# Designing a minibinder for a DUF995 protein

Our target was a DUF995 domain-containing protein from Hyphomicrobiales.

Target sequence: MKHSIRDGGRAMSARYRQAAALLALGATLAGPAVAASMPEGELPGGTRVMTPAEIYTLYRDKDWRWSDGAGRMESRDRRFTARVDGENGRAWAEGRWRITWSGRMCLDASWHLDQGVFPNKTCFSHRIGDGTIYQKREPDGVWYVFRHAGGRKSDEARKLVSIEKPTAKTDDPTLASPVTQSPTQ

Starting binder: MPEDKKEKKLVKKVIEAFWKKYGDADLSDPKERKKGKKYFKKMYVKHYLDAKGIKSVSEKGLKVLKEIGEIVFDEYLENIDSIKELLK

Structure prediction before any mutation:
Amino acid sequence: MKHSIRDGGRAMSARYRQAAALLALGATLAGPAVAASMPEGELPGGTRVMTPAEIYTLYRDKDWRWSDGAGRMESRDRRFTARVDGENGRAWAEGRWRITWSGRMCLDASWHLDQGVFPNKTCFSHRIGDGTIYQKREPDGVWYVFRHAGGRKSDEARKLVSIEKPTAKTDDPTLASPVTQSPTQ
Amino acid sequence: MPEDKKEKKLVKKVIEAFWKKYGDADLSDPKERKKGKKYFKKMYVKHYLDAKGIKSVSEKGLKVLKEIGEIVFDEYLENIDSIKELLK
Repeated sequence: MKHSIRDGGRAMSARYRQAAALLALGATLAGPAVAASMPEGELPGGTRVMTPAEIYTLYRDKDWRWSDGAGRMESRDRRFTARVDGENGRAWAEGRWRITWSGRMCLDASWHLDQGVFPNKTCFSHRIGDGTIYQKREPDGVWYVFRHAGGRKSDEARKLVSIEKPTAKTDDPTLASPVTQSPTQ
Repeated sequence: MPEDKKEKKLVKKVIEAFWKKYGDADLSDPKERKKGKKYFKKMYVKHYLDAKGIKSVSEKGLKVLKEIGEIVFDEYLENIDSIKELLK
């Protein structure tokens, strides 16, 4: 016996739960689900919080490909846009991506679903050590390797696909930073 | 020197230059805040280029550094006491 979710004490909740699940799924799709996970206290010694410059360089002008869509972090006004079309339906988002001194990048946007418009702010923490970037989705995610030193094809960071590639160091003076020294995309 | 220490040192210089010029400014005034932000971004670009030994940068490259400077400024204004402690 297969049942759709019934309208119980939360009659509007079926549509609301679908909206909430979609928003959580969007954050989960950007998260560590299949990547190697690490307990928070198990990060290698010598890791540090990524700086705002490093985080900006990592995410600027990238499409972050997810299993049912993508999010785009534009350098102009730090605009964030997204579209998803998955098992839980279609949604699109617009807002801003924000960076904190604590090493977080936050997707702060309004999500447009069939059920309505819902604000959502999903943050990711970043640490770096010996060229390896570690990420955790806040608040309850686990640390995982976002990008191995030197980069690997399986890295979640490979899902950050450049919208526009600078061709000269004078166009992107951060190209010498540890974050931008990954060999290829 | 680790990159986070380089960034902290860079930002300390920018903050020091900022307060030397805008230490008495009323940053609750949007006009003063806009002027202060513009100066802060200029100083961030200057000290970034000096710290990295970069002699020239294109208009696109200046835009990148100015955006990072704006992020740093906005975070600094929102968290003045916390950031002062972090940079000690």

Every structure and every effect on binding here was computed rather than measured.

## The third helix and the target's Y56

We began with E67R. The binder's E67, on its third helix, lay against the target's Y56 and formed a salt bridge with the target's R78. The replacement was predicted to weaken binding severely, so the starting design remained our best so far, the incumbent. The mutant could not be placed reliably on the target, probably because reversing the charge turned attraction into repulsion.

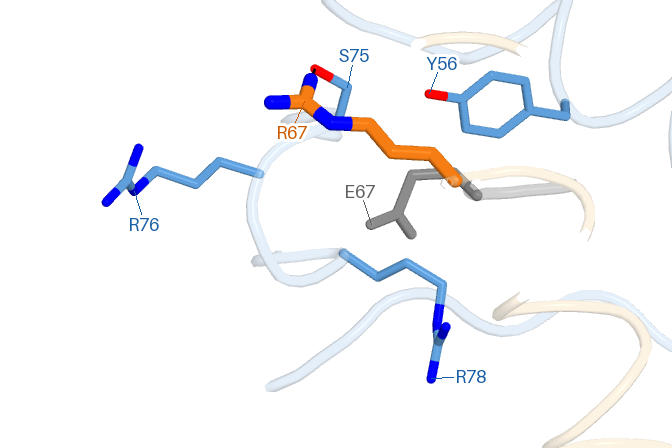
E67R, with the old side chain in gray, the new one in orange, and target residues including Y56 and R78 in blue. These views use one predicted model apiece and draw its polar contacts as dashes; some don't hold up in repeat predictions, and the text doesn't count them.

Next came I68E, where the binder's isoleucine rested on the target's A53 and Y56. This mutant underperformed badly in silico. Its position was uncertain, but burying a charge against a methyl group and an aromatic ring would likely be costly.

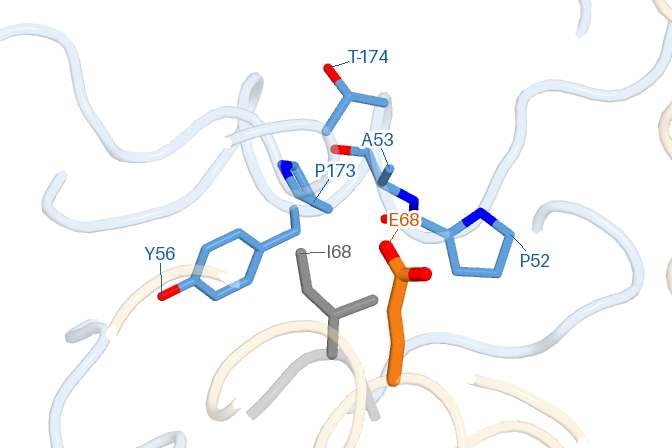
I68E beside the target's P52, A53, Y56 and P173.

## The target's W101 and the stretch around T170

The next mutant combined S58H and I83G. The binder's S58, in a loop, hydrogen-bonded to the target's T170 backbone and D171, while its I83, late in the third helix, touched the target's W101. By the model, this mutant was far less likely to bind. No dependable arrangement emerged. Histidine may have been too bulky, and glycine offered the tryptophan no side chain, but the effects could not be separated.

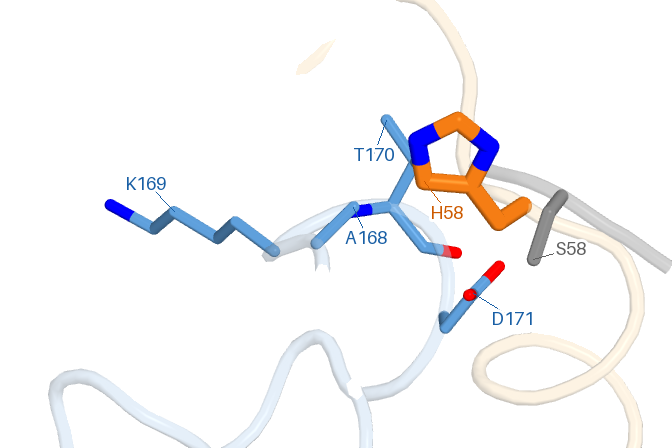
S58H, overlaid on the incumbent's pose, near the target's T170 and D171.

E7D and L65A shortened two binder side chains: E7, on the first helix, touched the target's T51, and L65, on the third, met the target's P173. Together they were predicted to be harmful. The binding geometry was unresolved; perhaps one or both no longer reached their partners.

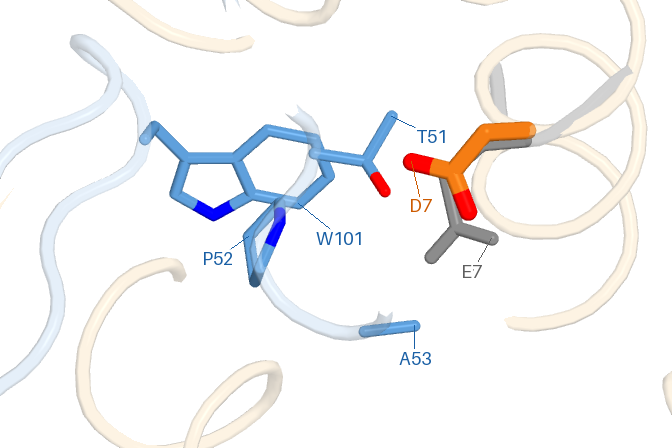
E7D, overlaid on the incumbent's pose, near the target's T51, P52 and A53.

S56T added a methyl group to a binder loop residue that only grazed the target's T170. It was predicted to be harmless but no real help, and we kept the incumbent. Threonine made fuller contact with T170, apparently too peripheral a gain to matter.

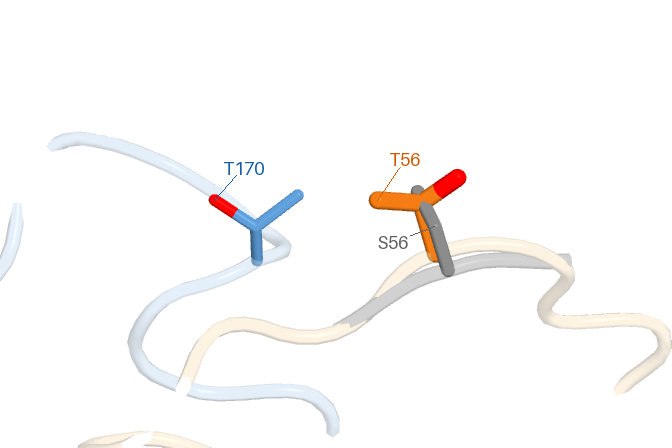
S56T beside the target's T170.

With I83Q, we returned to the binder isoleucine lying against the target's W101. Glutamine was predicted to diminish binding. The mutant found no convincing placement, and the likely lesson, consistent with the earlier glycine, was that the tryptophan ring preferred a hydrophobic partner here.

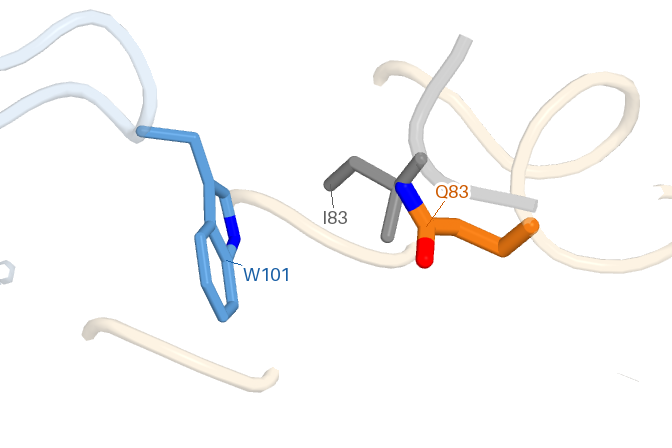
I83Q, overlaid on the incumbent's pose, with the target's W101.

V64M and L65M changed neighbors on the binder's third helix, which contacted the target's Y56 and P173 respectively. The pair underperformed in silico, and left no trustworthy contacts to inspect. Since methionine is also hydrophobic, shape or flexibility probably mattered at one position at least.

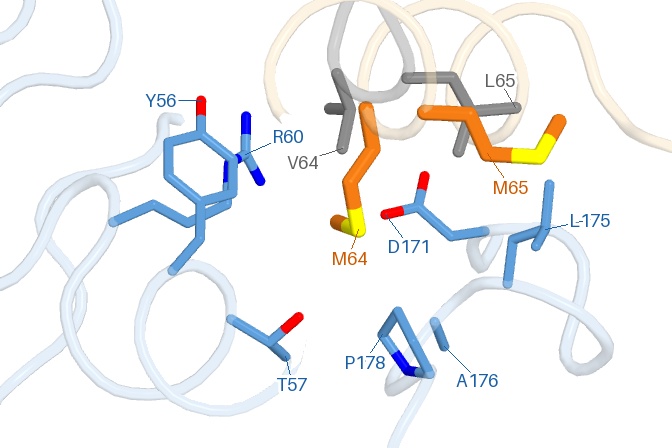
V64M and L65M among target residues including Y56, R60 and D171.

## The edges of the contact surface

Y76L replaced a tyrosine on the binder's third helix that scarcely brushed the target's W101. The model made this mutant less likely to bind, and could not settle where it sat. So faint a contact hardly explained the loss, though the ring may have supported the binder's own fold.

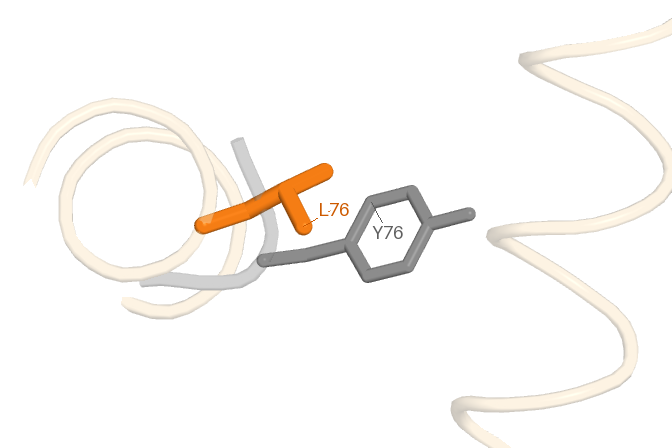
Y76L, with no target residue close enough to be drawn.

L62K put a charge early in that helix, where the binder's leucine had no lasting contact with the target. It was predicted to strengthen binding, and the mutant became the incumbent. The lysine had no steady partner either, and the binder's V64 lost contact with the target's Y56. The contacts did not explain the gain; lysine may simply have suited an exposed position.

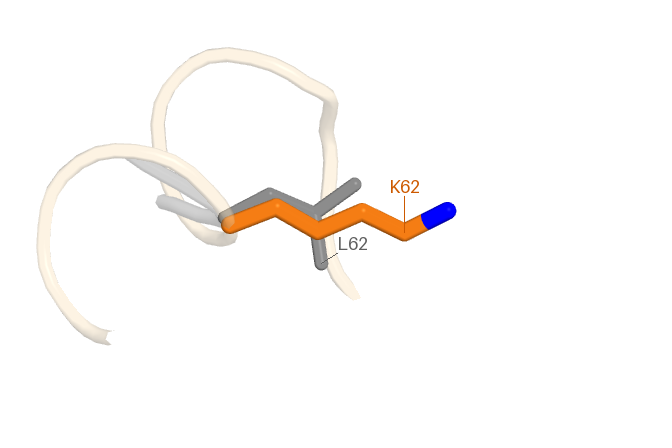
L62K, with no target residue near enough to show.

On that background we tried E7Y, replacing the binder glutamate beside the target's T51. Tyrosine was predicted to be harmful and was not kept. It reached both T51 and P52 of the target, but the binder's I54 lost touch with the target's P173. The larger ring may have disturbed the fit, although the contacts left the cause unclear.

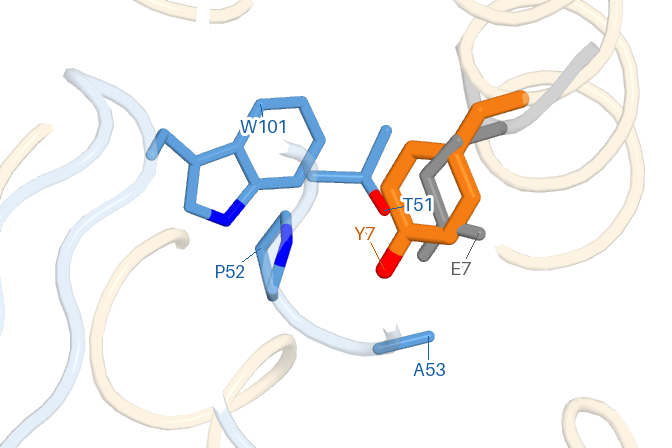
E7Y with the target's T51, P52, A53 and W101.

## Around the target's Y56, R60 and R78

I71V trimmed one carbon from a residue on the binder's third helix, nestled among the target's Y56, R78 and I99. The mutant outperformed the incumbent by a wide margin in silico and took its place.

Valine kept the same neighbors, and the changes appeared elsewhere. The binder's E67 gained a hydrogen bond to the target's Y56 and a salt bridge to the target's R60, and the binder's E75 paired with the target's R98. Meanwhile, the binder's I54 left the target's P173, and its S58 lost hydrogen bonding to the target's T170 backbone. Plausibly, the smaller side chain let the helix settle so that its glutamates could reach the arginines.

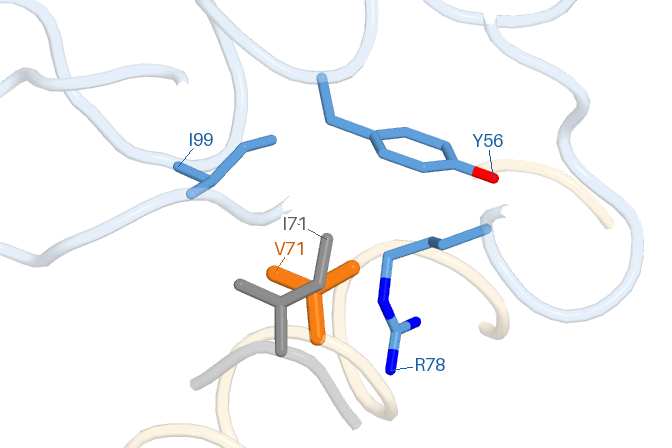
I71V among the target's Y56, R78 and I99.

V64N followed, at a binder valine that now leaned on the target's R60. It was predicted to diminish binding sharply, so valine stayed. Asparagine still touched R60 and hydrogen-bonded to the target's D172. The binder shifted, bringing its Y48 and I54 against the target's P173 and bonding its S58 backbone to that of the target's D171. However, the binder's E67 and E75 lost their salt bridges to the target's R60 and R98, which probably outweighed those additions.

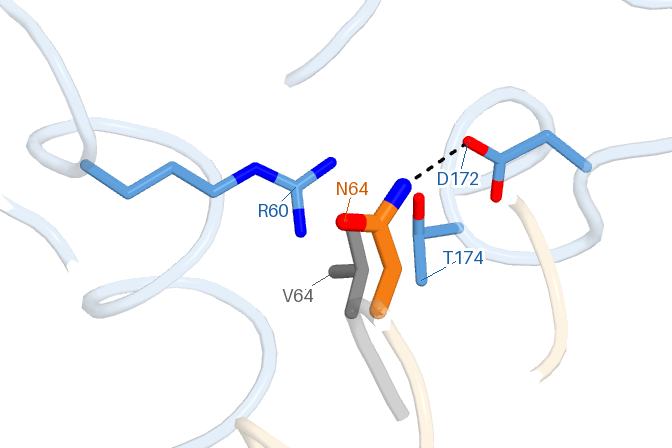
V64N with the target's R60, D172 and T174.

## The binder's first two helices and the target's W101

K5P and K37L replaced lysines on the binder's first and second helices, neither in steady contact with the target. The pair was predicted to boost binding greatly, and both passed into the new incumbent.

Neither new residue engaged the target steadily, but the pose moved. The binder's E3 and D4 stopped resting on the target's R48, its M1 and P2 settled against the target's W101, and its Y48 hydrogen-bonded to the backbone of the target's P173. Proline might have redirected the N-terminus, and removing positive charge might have suited this arginine-rich site. Neither replacement was tested alone, so neither could claim the credit.

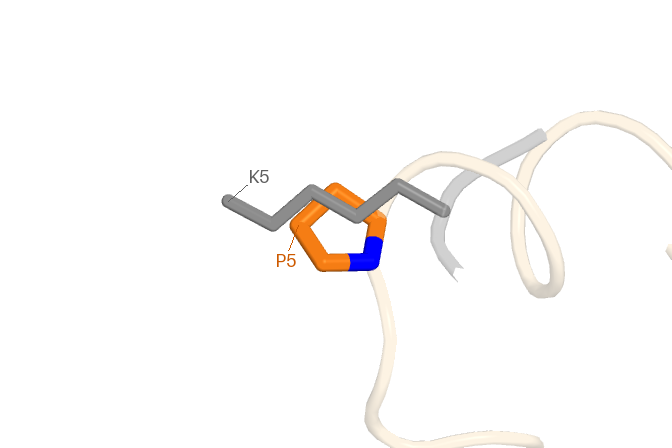
K5P, with no target residue close enough to appear.

Then came E75Y, on the binder's third helix. The glutamate formed a salt bridge with the target's R98, touched its T100 and W101, and hydrogen-bonded to the W101 backbone. Tyrosine was predicted to be very harmful. It still lay against T100 and W101, but the salt bridge and hydrogen bond vanished, suggesting that the carboxylate was what counted.

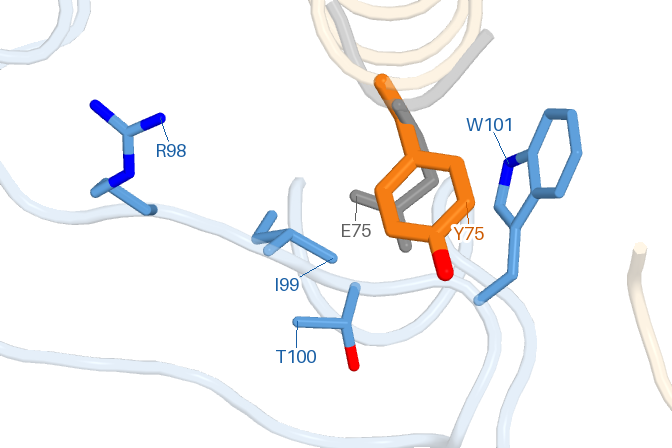
E75Y with the target's R98, I99, T100 and W101.

## The binder's connecting loop and third helix

K55D reversed a charge in the loop before the binder's third helix, where lysine just skimmed the target's V179 and Q181. Binding became much less likely, by the model, and no reliable complex emerged. Those light contacts did not account for it; repulsion from the target's acidic D171 and D172 was one possibility.

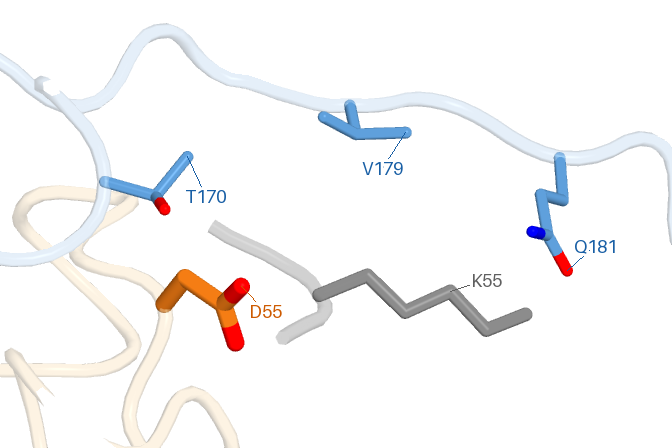
K55D, overlaid on the incumbent's pose, near the target's T170, V179 and Q181.

G53I arrived together with V71K. The binder's G53, in the same loop, lightly brushed the target's P178 and V179, while its V71 sat among the target's Y56, R78 and I99. The combination was predicted to weaken binding drastically, and its placement was uncertain. A long, positive lysine beside an arginine seemed a poor match where valine had beaten isoleucine, but losing glycine could also have strained the loop.

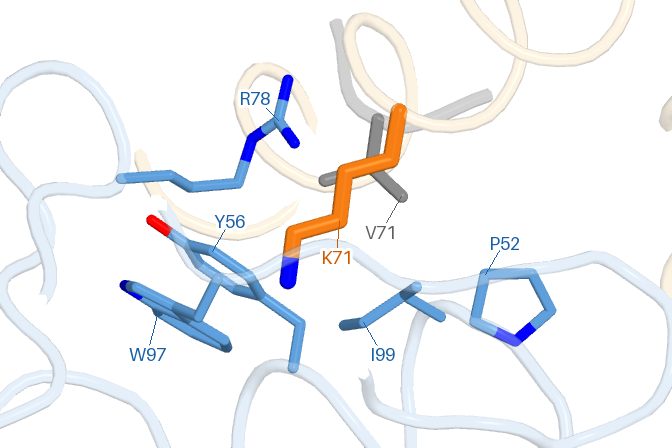
V71K, overlaid on the incumbent's pose, among target residues including Y56, R78 and I99.

## The binder's N-terminus

M1L altered the binder's first residue, which lay on the target's W101. Predicted binding was essentially unchanged, and methionine stayed. Leucine made only glancing contact with the ring, so that particular interaction probably contributed little.

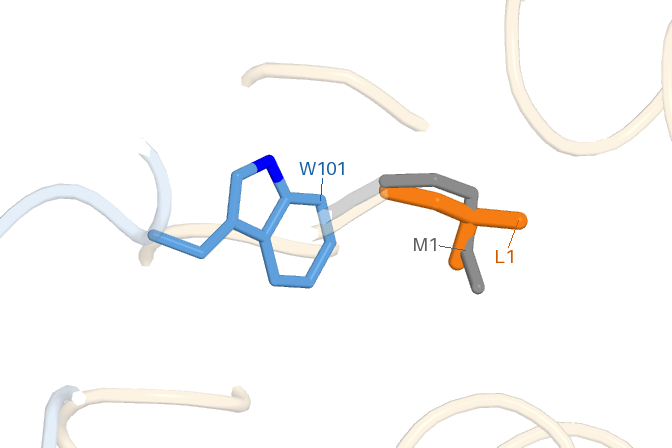
M1L beside the target's W101.

E3W placed a large ring in the binder's opening loop, where glutamate touched the target's V49. In silico, the mutant underperformed the incumbent. The new tryptophan lay against the target's W101 and hydrogen-bonded to its backbone, and the binder's D4 regained the target's R48. But the binder's M1 and P2 came off W101, and its S58 lost a hydrogen bond to the target's T170 backbone. The newcomer seemingly displaced more than it supplied.

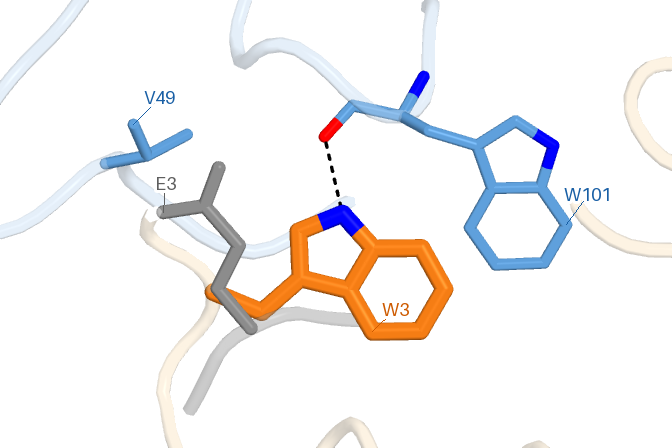
E3W with the target's V49 and W101.

## The whole interface

Our best design carried K5P, K37L, L62K and I71V. It far outperformed the starting binder in silico, and its interface was predicted with confidence.

Final binder: MPEDPKEKKLVKKVIEAFWKKYGDADLSDPKERKKGLKYFKKMYVKHYLDAKGIKSVSEKGKKVLKEIGEVVFDEYLENIDSIKELLK

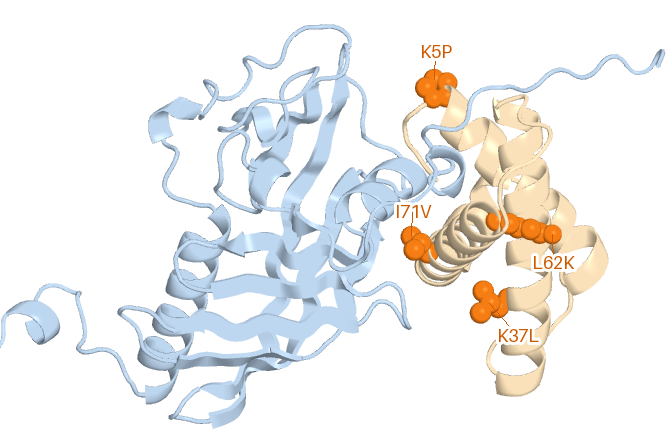
The final complex, with the target in pale blue, the binder in pale orange, and side chains that differ from the start as orange spheres.

So what did this target want? The predictions favored a binder helix with a fitted hydrophobic face: I68 against the target's A53 and Y56, a compact V71 among the target's Y56, R78 and I99, and I83 on the target's W101. The binder's V64 and L65, by the target's P173, were best left alone, though L65 was never changed by itself.

Alongside that face, the predictions favored glutamates at binder positions 67 and 75, paired with the target's R60 and R98. They also favored keeping the binder's K55, K62 and Y76, and P5 with L37, for reasons that direct contacts did not reveal.

The things to avoid, by the model, were polar or charged side chains on the hydrophobic face, loss of either paired glutamate, and bulky aromatics at binder positions 3 and 7. Above all, the predictions favored a snug hydrophobic fit that left the salt bridges within reach.